# Side-chain swaps in a minibinder for a Williamsia NTF2 family protein

Target, a nuclear transport factor 2 (NTF2) family protein from Williamsia: MSKTTSTDSPDVIADAMRRNVLEVFNTTDDVARRELVEALYAPDADFYDAEGSVSGHDAIDAKIRTLQLDAPGLTFTVAVEPAVIDDLGRVSWALGPDGGPAVVSGMDVGHVRAGRFTALYTFLDPR

Starting design, a 64-residue minibinder: MTHEEKLREIGKEINEAAEKKKDEKSPEEIEMYKNIAKIAQFSKMFLPYFDLEPLEKIYEELLQ

Backbone model:
Amino acid sequence: MSKTTSTDSPDVIADAMRRNVLEVFNTTDDVARRELVEALYAPDADFYDAEGSVSGHDAIDAKIRTLQLDAPGLTFTVAVEPAVIDDLGRVSWALGPDGGPAVVSGMDVGHVRAGRFTALYTFLDPR
Amino acid sequence: MTHEEKLREIGKEINEAAEKKKDEKSPEEIEMYKNIAKIAQFSKMFLPYFDLEPLEKIYEELLQ
């Protein structure tokens, strides 16, 4: 596989990492969330978590909806701002009540091309 | 007790305390406590990763 010279700028990659945490994962309206998934994920993107992987907008949107239903009323926030190496970004996040302590934390790693994830890995920090 | 058993127990205690305190705190605060309790007791995805110490602090705060 050849490397290209058209890697997105670090700011574009960092923005995608932030928006995934702050907008995609926090938007519970089904229509609005689906629009965000289509805007931020490539049509054939892979999404990986502790339970395995799913691919494509339908499956990714359904996976995110399932995660949201498993944590009703909690909010994802950025704990450590994104860092970028080449076309790979990472961001640390926290999940908890607004204004309260984080009860879960983790990190996302995303491969970004043309402003959209081709792959996203979400890690849950050990307790 | 296992970590999961401790989470379910503290979650149940938070839920019970929130119900008892509902006239002493805002509806928004009570809803927040009940949501945290629900997740600690019933979450499928997050249960193994849920930090016990923040929940213990939340419970202590709620009892005040």

The site on the target included a helix bearing Leu67 and Asp70, the following loop from Ala71 to Leu74, a loop containing Pro97 and Pro101, and the nonpolar strand residues Leu95, Val103, Val104 and Leu124. The binder's long loop, from Ser43 to Asp51, lay across the target's helix and strands. Its second and third helices met the target's loops, and its first reached the target's Arg127.

All structures and effects on binding described here came from computed models, not from measurement. Each step was made on the running best and compared with it.

## Step 1: Phe46 to Asn

Swapping Phe46 to Asn in the binder's loop was expected to reduce affinity. The ring had lain against the target's Asp70, Ala71, Leu95, Val104 and Leu124, and without it the binder could not be placed reliably. A small polar amide was probably a poor substitute in this largely hydrophobic setting.

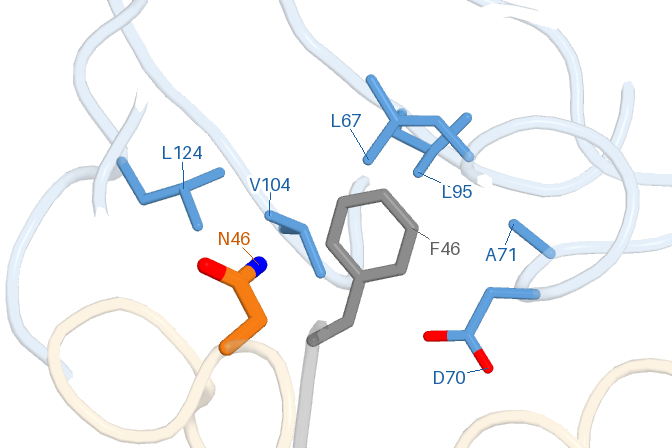
Phe46 to Asn, overlaid on the earlier pose, with the old side chain gray, the new one orange and target residues, including Leu95, Val104 and Leu124, blue. Each close-up shows one of several predicted models, with close polar atoms joined by dashes; a bond that most other predictions lack is treated as absent in the text.

## Step 2: Ile58 to Ser

With Ile58 changed to Ser in its third helix, the binder was predicted to bind more weakly. Isoleucine had touched the target's Pro101, whereas the variant's position was uncertain. Serine likely offered too little surface to cover the proline ring.

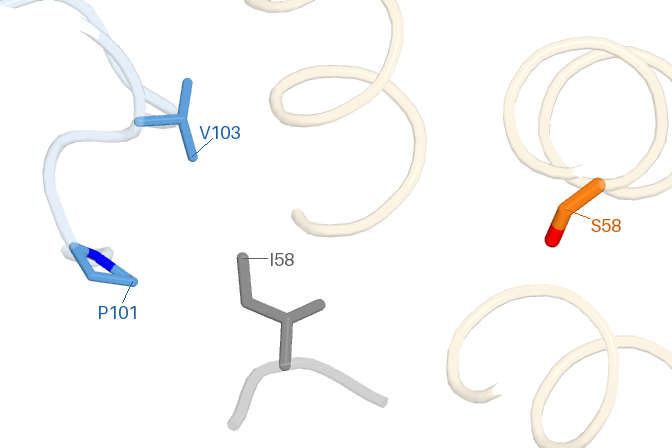
Ile58 to Ser, overlaid on the earlier pose, beside target Pro101 and Val103.

## Step 3: His3 to Gln

His3 to Gln, in the binder's first helix, lowered the predicted affinity. Histidine had rested against the target's Arg127 and hydrogen-bonded to it. Glutamine can also form hydrogen bonds, so the flat ring may have mattered, but the model was too uncertain to tell.

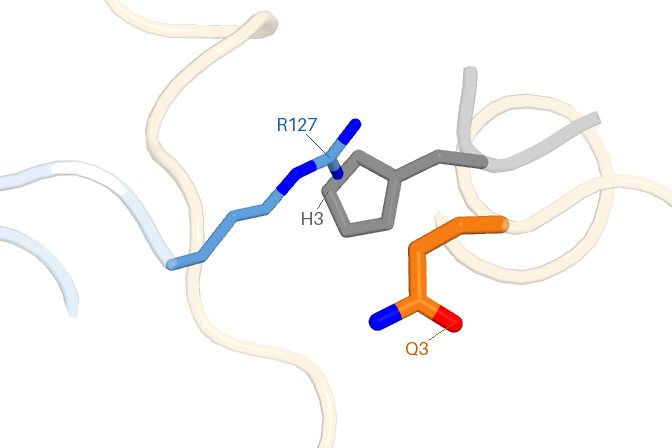
His3 to Gln beside target Arg127.

## Step 4: Met45 to Phe

The loop swap Met45 to Phe was expected to enhance affinity, and it gave a new running best. Methionine had touched the target's Leu67; phenylalanine also reached its Asp49, Ala50, Glu51, Asp70 and Leu124. The backbone hydrogen bond to target Asp70 remained, and the binder's Phe46 gained one as well. The broad, rigid ring apparently filled space that methionine had left open.

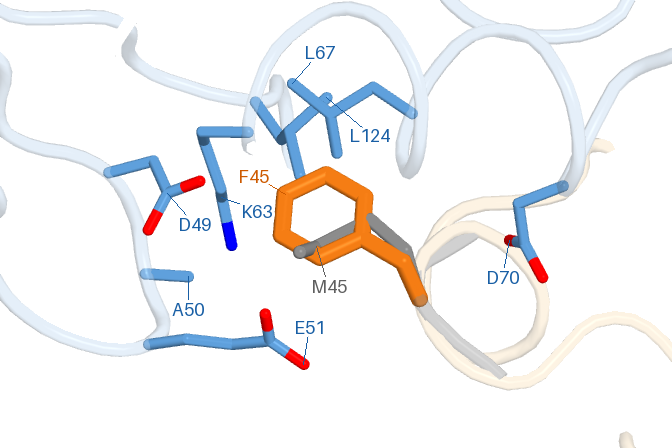
Met45 to Phe among target Asp49, Ala50, Glu51, Leu67, Asp70 and Leu124.

## Step 5: Ile39 to Val

A binder with Ile39 swapped to Val in the second helix was predicted to bind more tightly, and the swap was kept. Valine retained the contacts with the target's Ala71, Pro72 and Leu74, while binder Asn35 newly met target Gly73. Trimming the side chain may have let the helix settle closer to this loop.

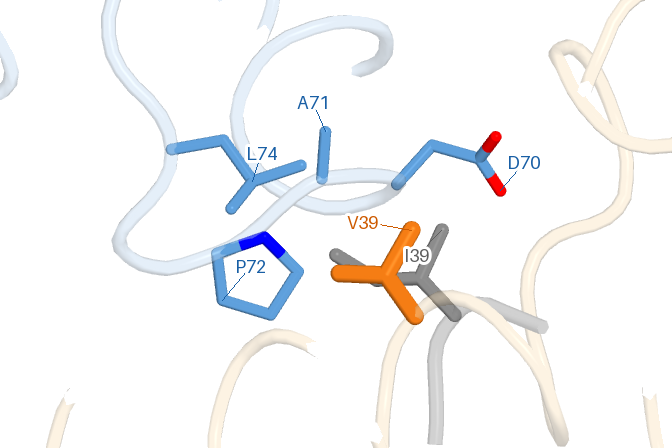
Ile39 to Val facing target Ala71, Pro72 and Leu74.

## Step 6: Asp51 to Trp

Asp51 to Trp, in the binder's loop, was expected to reduce affinity greatly. Aspartate had shared a backbone-to-backbone hydrogen bond with the target's Val103, and the variant gave no dependable complex. Since tryptophan has the same backbone groups, its bulk or the lost charge was the likelier cause.

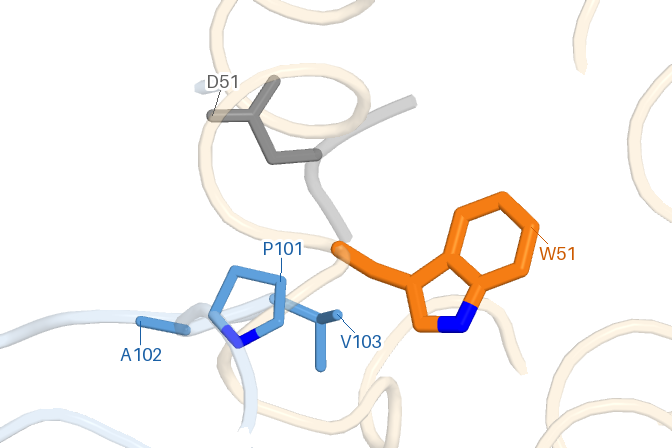
Asp51 to Trp, overlaid on the earlier pose, near target Pro101, Ala102 and Val103.

## Step 7: Tyr49 to Met

Predicted binding became much weaker when the binder's loop residue Tyr49 was changed to Met. Both side chains touched the target's Leu124, although elsewhere binder Pro54 lost contact with target Ala102. That small difference did not explain so large an effect.

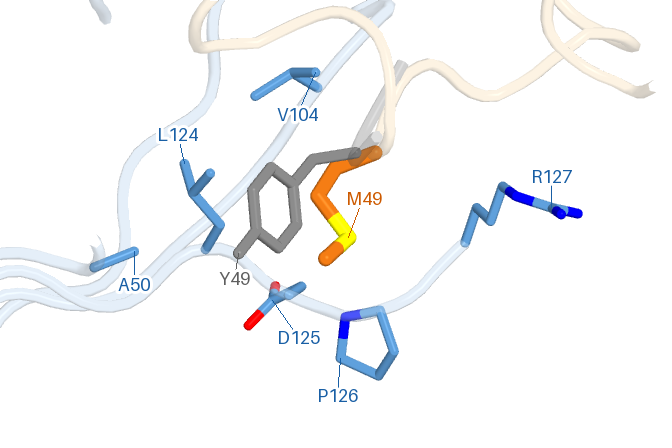
Tyr49 to Met near target Val104, Leu124 and Arg127.

## Step 8: Val39 to His and Phe45 to Asn

Together, Val39 to His in the second helix and Phe45 to Asn in the loop were expected to reduce affinity sharply. Valine had faced the target's Ala71, Pro72 and Leu74, and phenylalanine a patch including its Leu67 and Leu124. No convincing arrangement emerged for the variant. Both swaps put polar groups at nonpolar contacts, but their effects could not be separated.

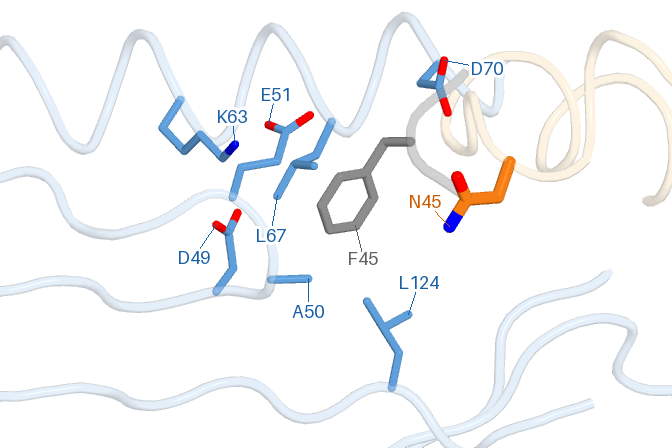
Phe45 to Asn, overlaid on the earlier pose, near target Glu51, Leu67 and Leu124.

## Step 9: Val39 to Leu

The Val39 to Leu variant was predicted to bind far more weakly. Leucine still met the target's Ala71 and Leu74 but missed Pro72. The binder's Asn35 and Pro54 also parted from target Gly73 and Ala102, respectively. Because the equally large isoleucine had reached Pro72, shape seemed important: valine and isoleucine branch next to the backbone, leucine farther out.

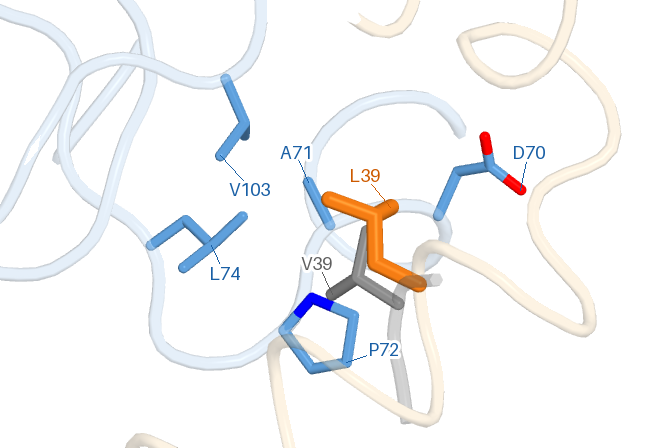
Val39 to Leu facing target Ala71, Pro72 and Leu74.

## Step 10: Phe45 to Tyr

Phe45 to Tyr left the expected affinity about the same, so the running best kept phenylalanine. Tyrosine preserved most of the ring's contacts and added a hydrogen bond to the target's Asp49, though it no longer touched target Ala50. The new bond may only have repaid the cost of taking the hydroxyl out of water.

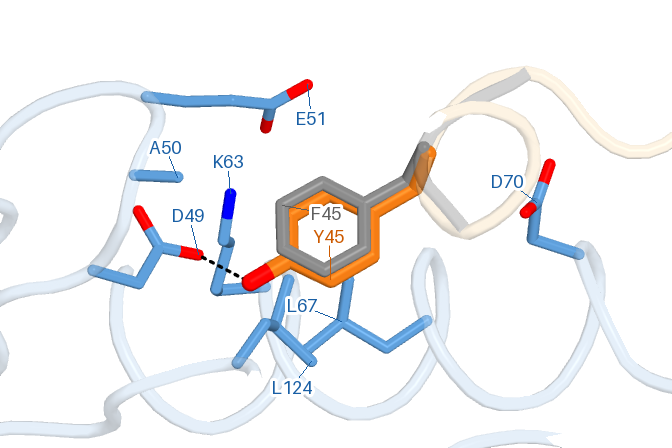
Phe45 to Tyr among target Asp49, Ala50, Glu51 and Leu67.

## Step 11: Phe45 to Leu

Weaker binding was predicted for Phe45 to Leu. Leucine touched the target's Glu51, Leu67 and Asp70 but fell short of its Asp49, Ala50 and Leu124. The binder's Phe46 also lost its backbone hydrogen bond to target Asp70. Like methionine, leucine seemed unable to span the patch as an aromatic ring did.

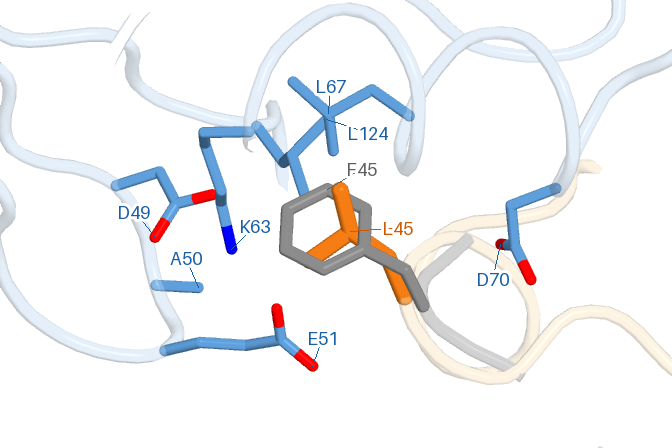
Phe45 to Leu among target Glu51, Leu67, Asp70 and Leu124.

## Step 12: Val39 to Tyr

Changing the binder's Val39 to Tyr was expected to reduce affinity severely. Valine had fitted against the target's Ala71, Pro72 and Leu74, but with tyrosine the binding mode was unresolved. The large ring probably had no room between the binder's helix and this loop.

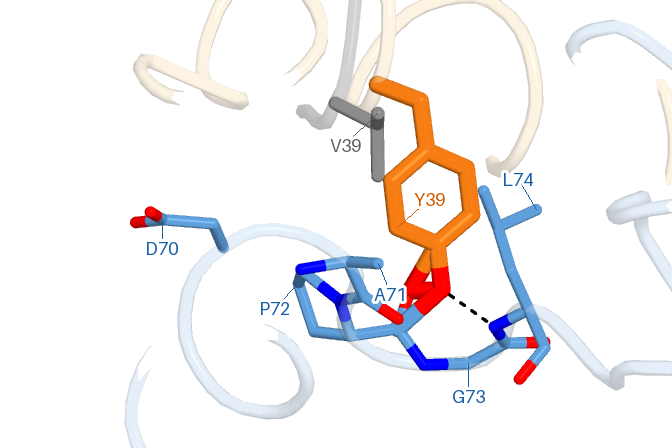
Val39 to Tyr beside the target stretch from Asp70 to Leu74.

## Step 13: Tyr49 to Gly

Tyr49 to Gly brought a large fall in predicted affinity. The swap removed the binder side chain that had covered the target's Leu124, and no trustworthy placement remained. Glycine may also have loosened the loop, although the methionine result suggested a need for tyrosine's ring or hydroxyl.

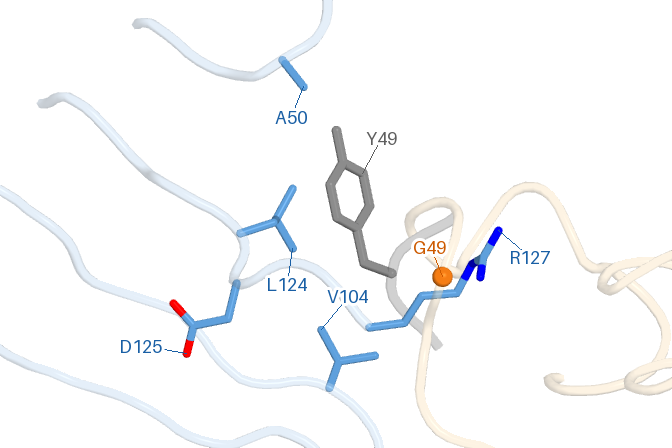
Tyr49 to Gly, overlaid on the earlier pose, near target Val104 and Leu124.

## Step 14: Met32 to Ile

After the swap of Met32 to Ile in its second helix, the binder was predicted to bind more weakly. Methionine had leaned on the target's Pro97, which isoleucine only grazed. The shorter, branched side chain apparently lacked the reach.

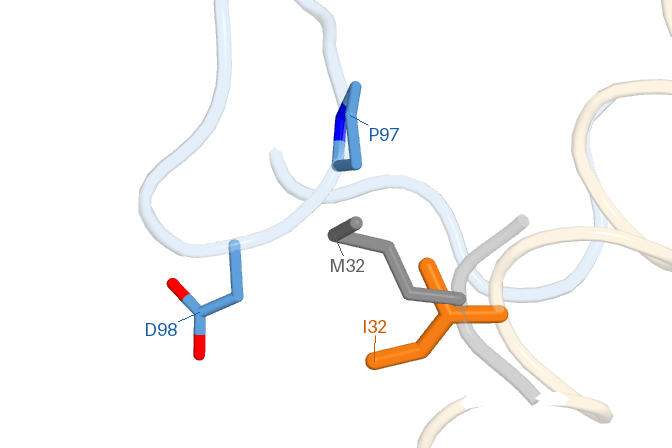
Met32 to Ile near target Pro97 and Asp98.

## Step 15: Ile58 to Tyr

Ile58 to Tyr, in the third helix, was expected to enhance affinity greatly and joined the running best. Where isoleucine had met only the target's Pro101, tyrosine also covered its Pro97 and Gly100 and hydrogen-bonded to the Pro101 backbone. Aromatic rings pair well with proline, and these gains presumably outweighed a lost contact between binder Phe50 and target Val104.

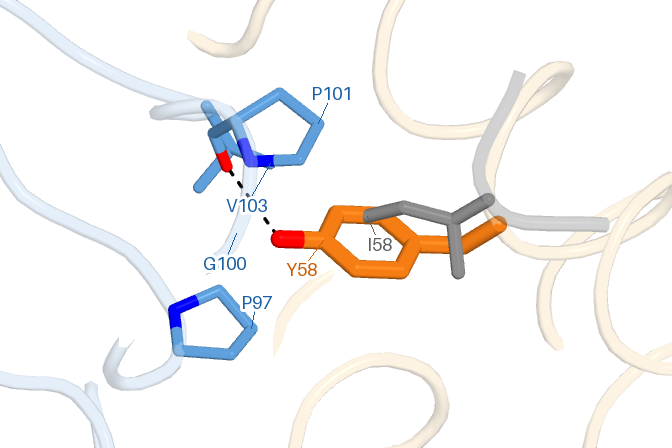
Ile58 to Tyr beside target Pro97, Gly100, Pro101 and Val103.

## Step 16: Phe50 to Tyr

Much weaker binding was predicted for Phe50 to Tyr in the binder's loop. Phenylalanine had sat against the target's Val103, and the variant could not be positioned with any certainty. The added hydroxyl may have been crowded or left without a partner on this nonpolar strand.

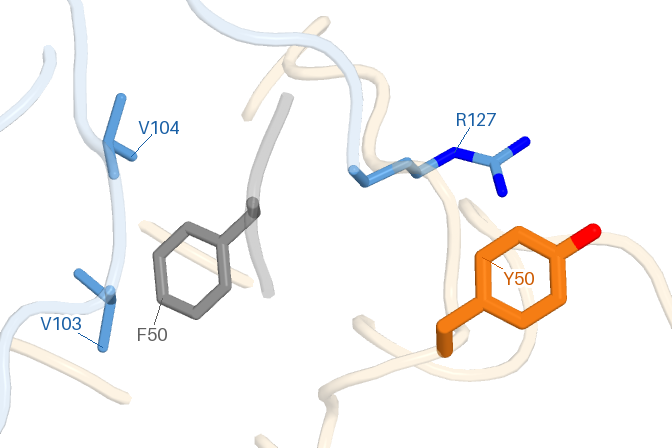
Phe50 to Tyr, overlaid on the earlier pose, near target Val103, Val104 and Arg127.

## Step 17: Phe50 to Leu and Pro54 to Val

The variant combining Phe50 to Leu in the loop with Pro54 to Val in the third helix was predicted to bind more tightly and became the running best. Leucine touched the target's Val104 as well as Val103, and valine met target Pro101, whereas proline had by then been resting on Ala102.

Elsewhere, binder Asp51 gained a salt bridge with target Arg127, and binder Tyr58 reached target Val103. The binder's His3 no longer lay against Arg127, nor its Ile36 against target Leu74 and Val103. The interface seemed to have resettled, and neither swap could be credited alone.

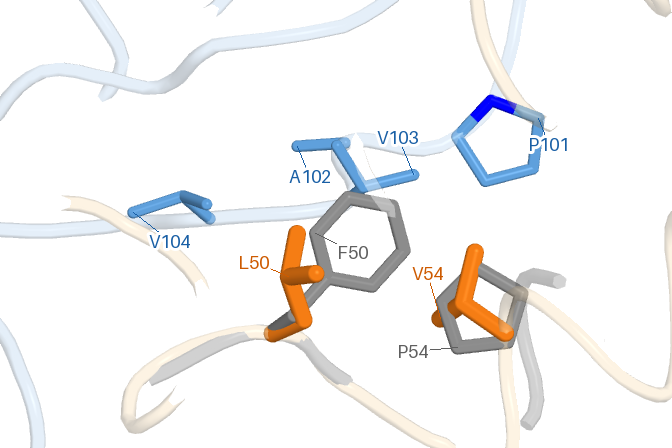
Phe50 to Leu and Pro54 to Val along the target stretch from Pro101 to Val104.

## Step 18: Leu50 to Asp

Swapping the binder's Leu50 to Asp was expected to reduce affinity drastically. Leucine had covered the target's Val103 and Val104, and aspartate yielded no credible complex. Burying a charge against these valines would probably have been costly.

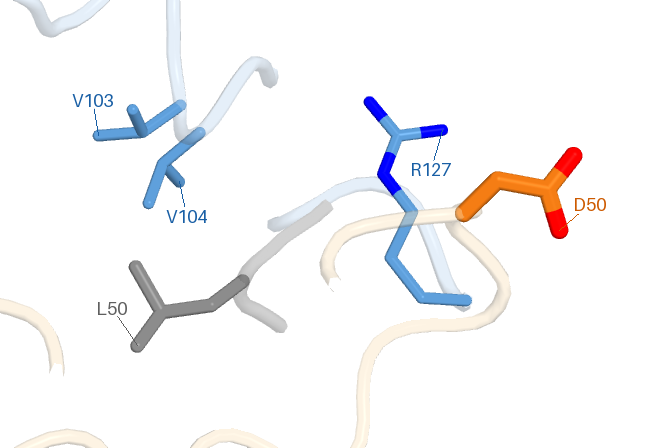
Leu50 to Asp, overlaid on the earlier pose, near target Val103, Val104 and Arg127.

## Step 19: Ser43 to His

With loop residue Ser43 swapped to His, the binder was predicted to bind far more weakly, so serine stayed. Serine had hydrogen-bonded to the target's Asp70. Histidine instead bonded to the backbone of target Leu67 and pressed against Asp70 and Ala71, while binder Asn35 and Lys38 gained contacts with target Pro72. However, the binder's Lys44, Phe45 and Phe46 all lost their backbone hydrogen bonds to Asp70. The larger side chain had probably disrupted a network worth more than the new contacts.

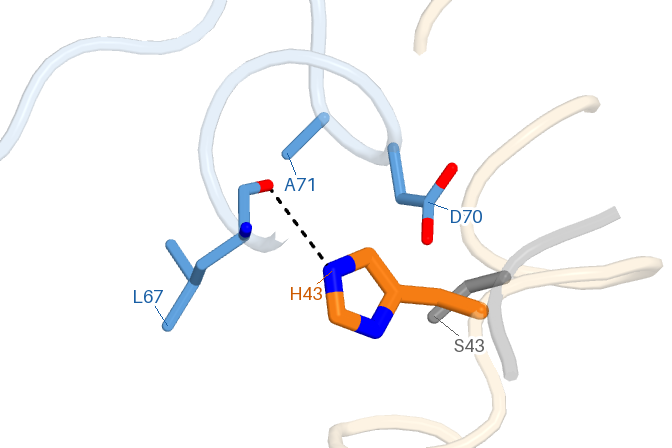
Ser43 to His beside target Leu67, Asp70 and Ala71.

## The resulting design

The best design overall came from step 17 and was predicted to bind far more tightly than the start, with a confidently modelled interface. It carried Ile39 to Val, Met45 to Phe, Phe50 to Leu, Pro54 to Val and Ile58 to Tyr.

Final sequence: MTHEEKLREIGKEINEAAEKKKDEKSPEEIEMYKNIAKVAQFSKFFLPYLDLEVLEKYYEELLQ

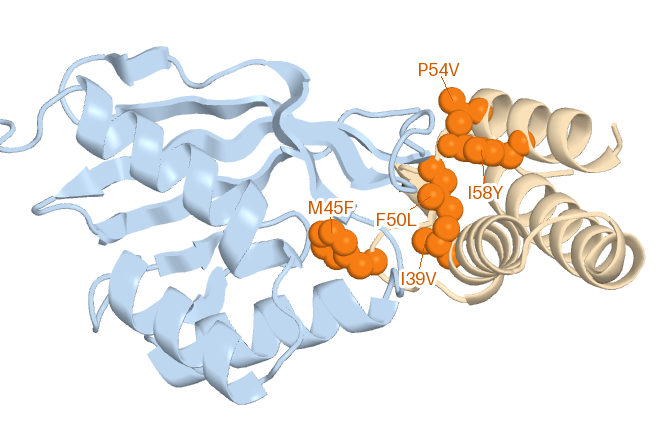
The final complex, with the target pale blue, the binder pale orange and the side chains that differ from the start as orange spheres.

## What this target wants from a binder

The predictions favored a binder loop that surrounded the target's Asp70 with hydrogen bonds from Ser43 and the backbone of residues 44 to 46. Around the target's Leu67, Val104 and Leu124 they favored aromatic binder residues: Phe or Tyr at 45, Phe at 46 and Tyr at 49. Binder position 50 was best kept nonpolar, with Leu doing well alongside Val54, while Asp51 linked the loop to the target's Val103 backbone and Arg127.

On the binder's helices, the models preferred a compact Val39 against the target's Ala71 and Leu74, a long Met32 reaching its Pro97, and Tyr58 spanning its Pro97 and Pro101. Histidine fared better than glutamine at binder position 3, though it lay outside the final interface.

The predictions disfavored added bulk at binder positions 39, 43 and 51, smaller side chains in place of the aromatic ones at 45, 46, 49 and 58, and a hydroxyl or negative charge at 50.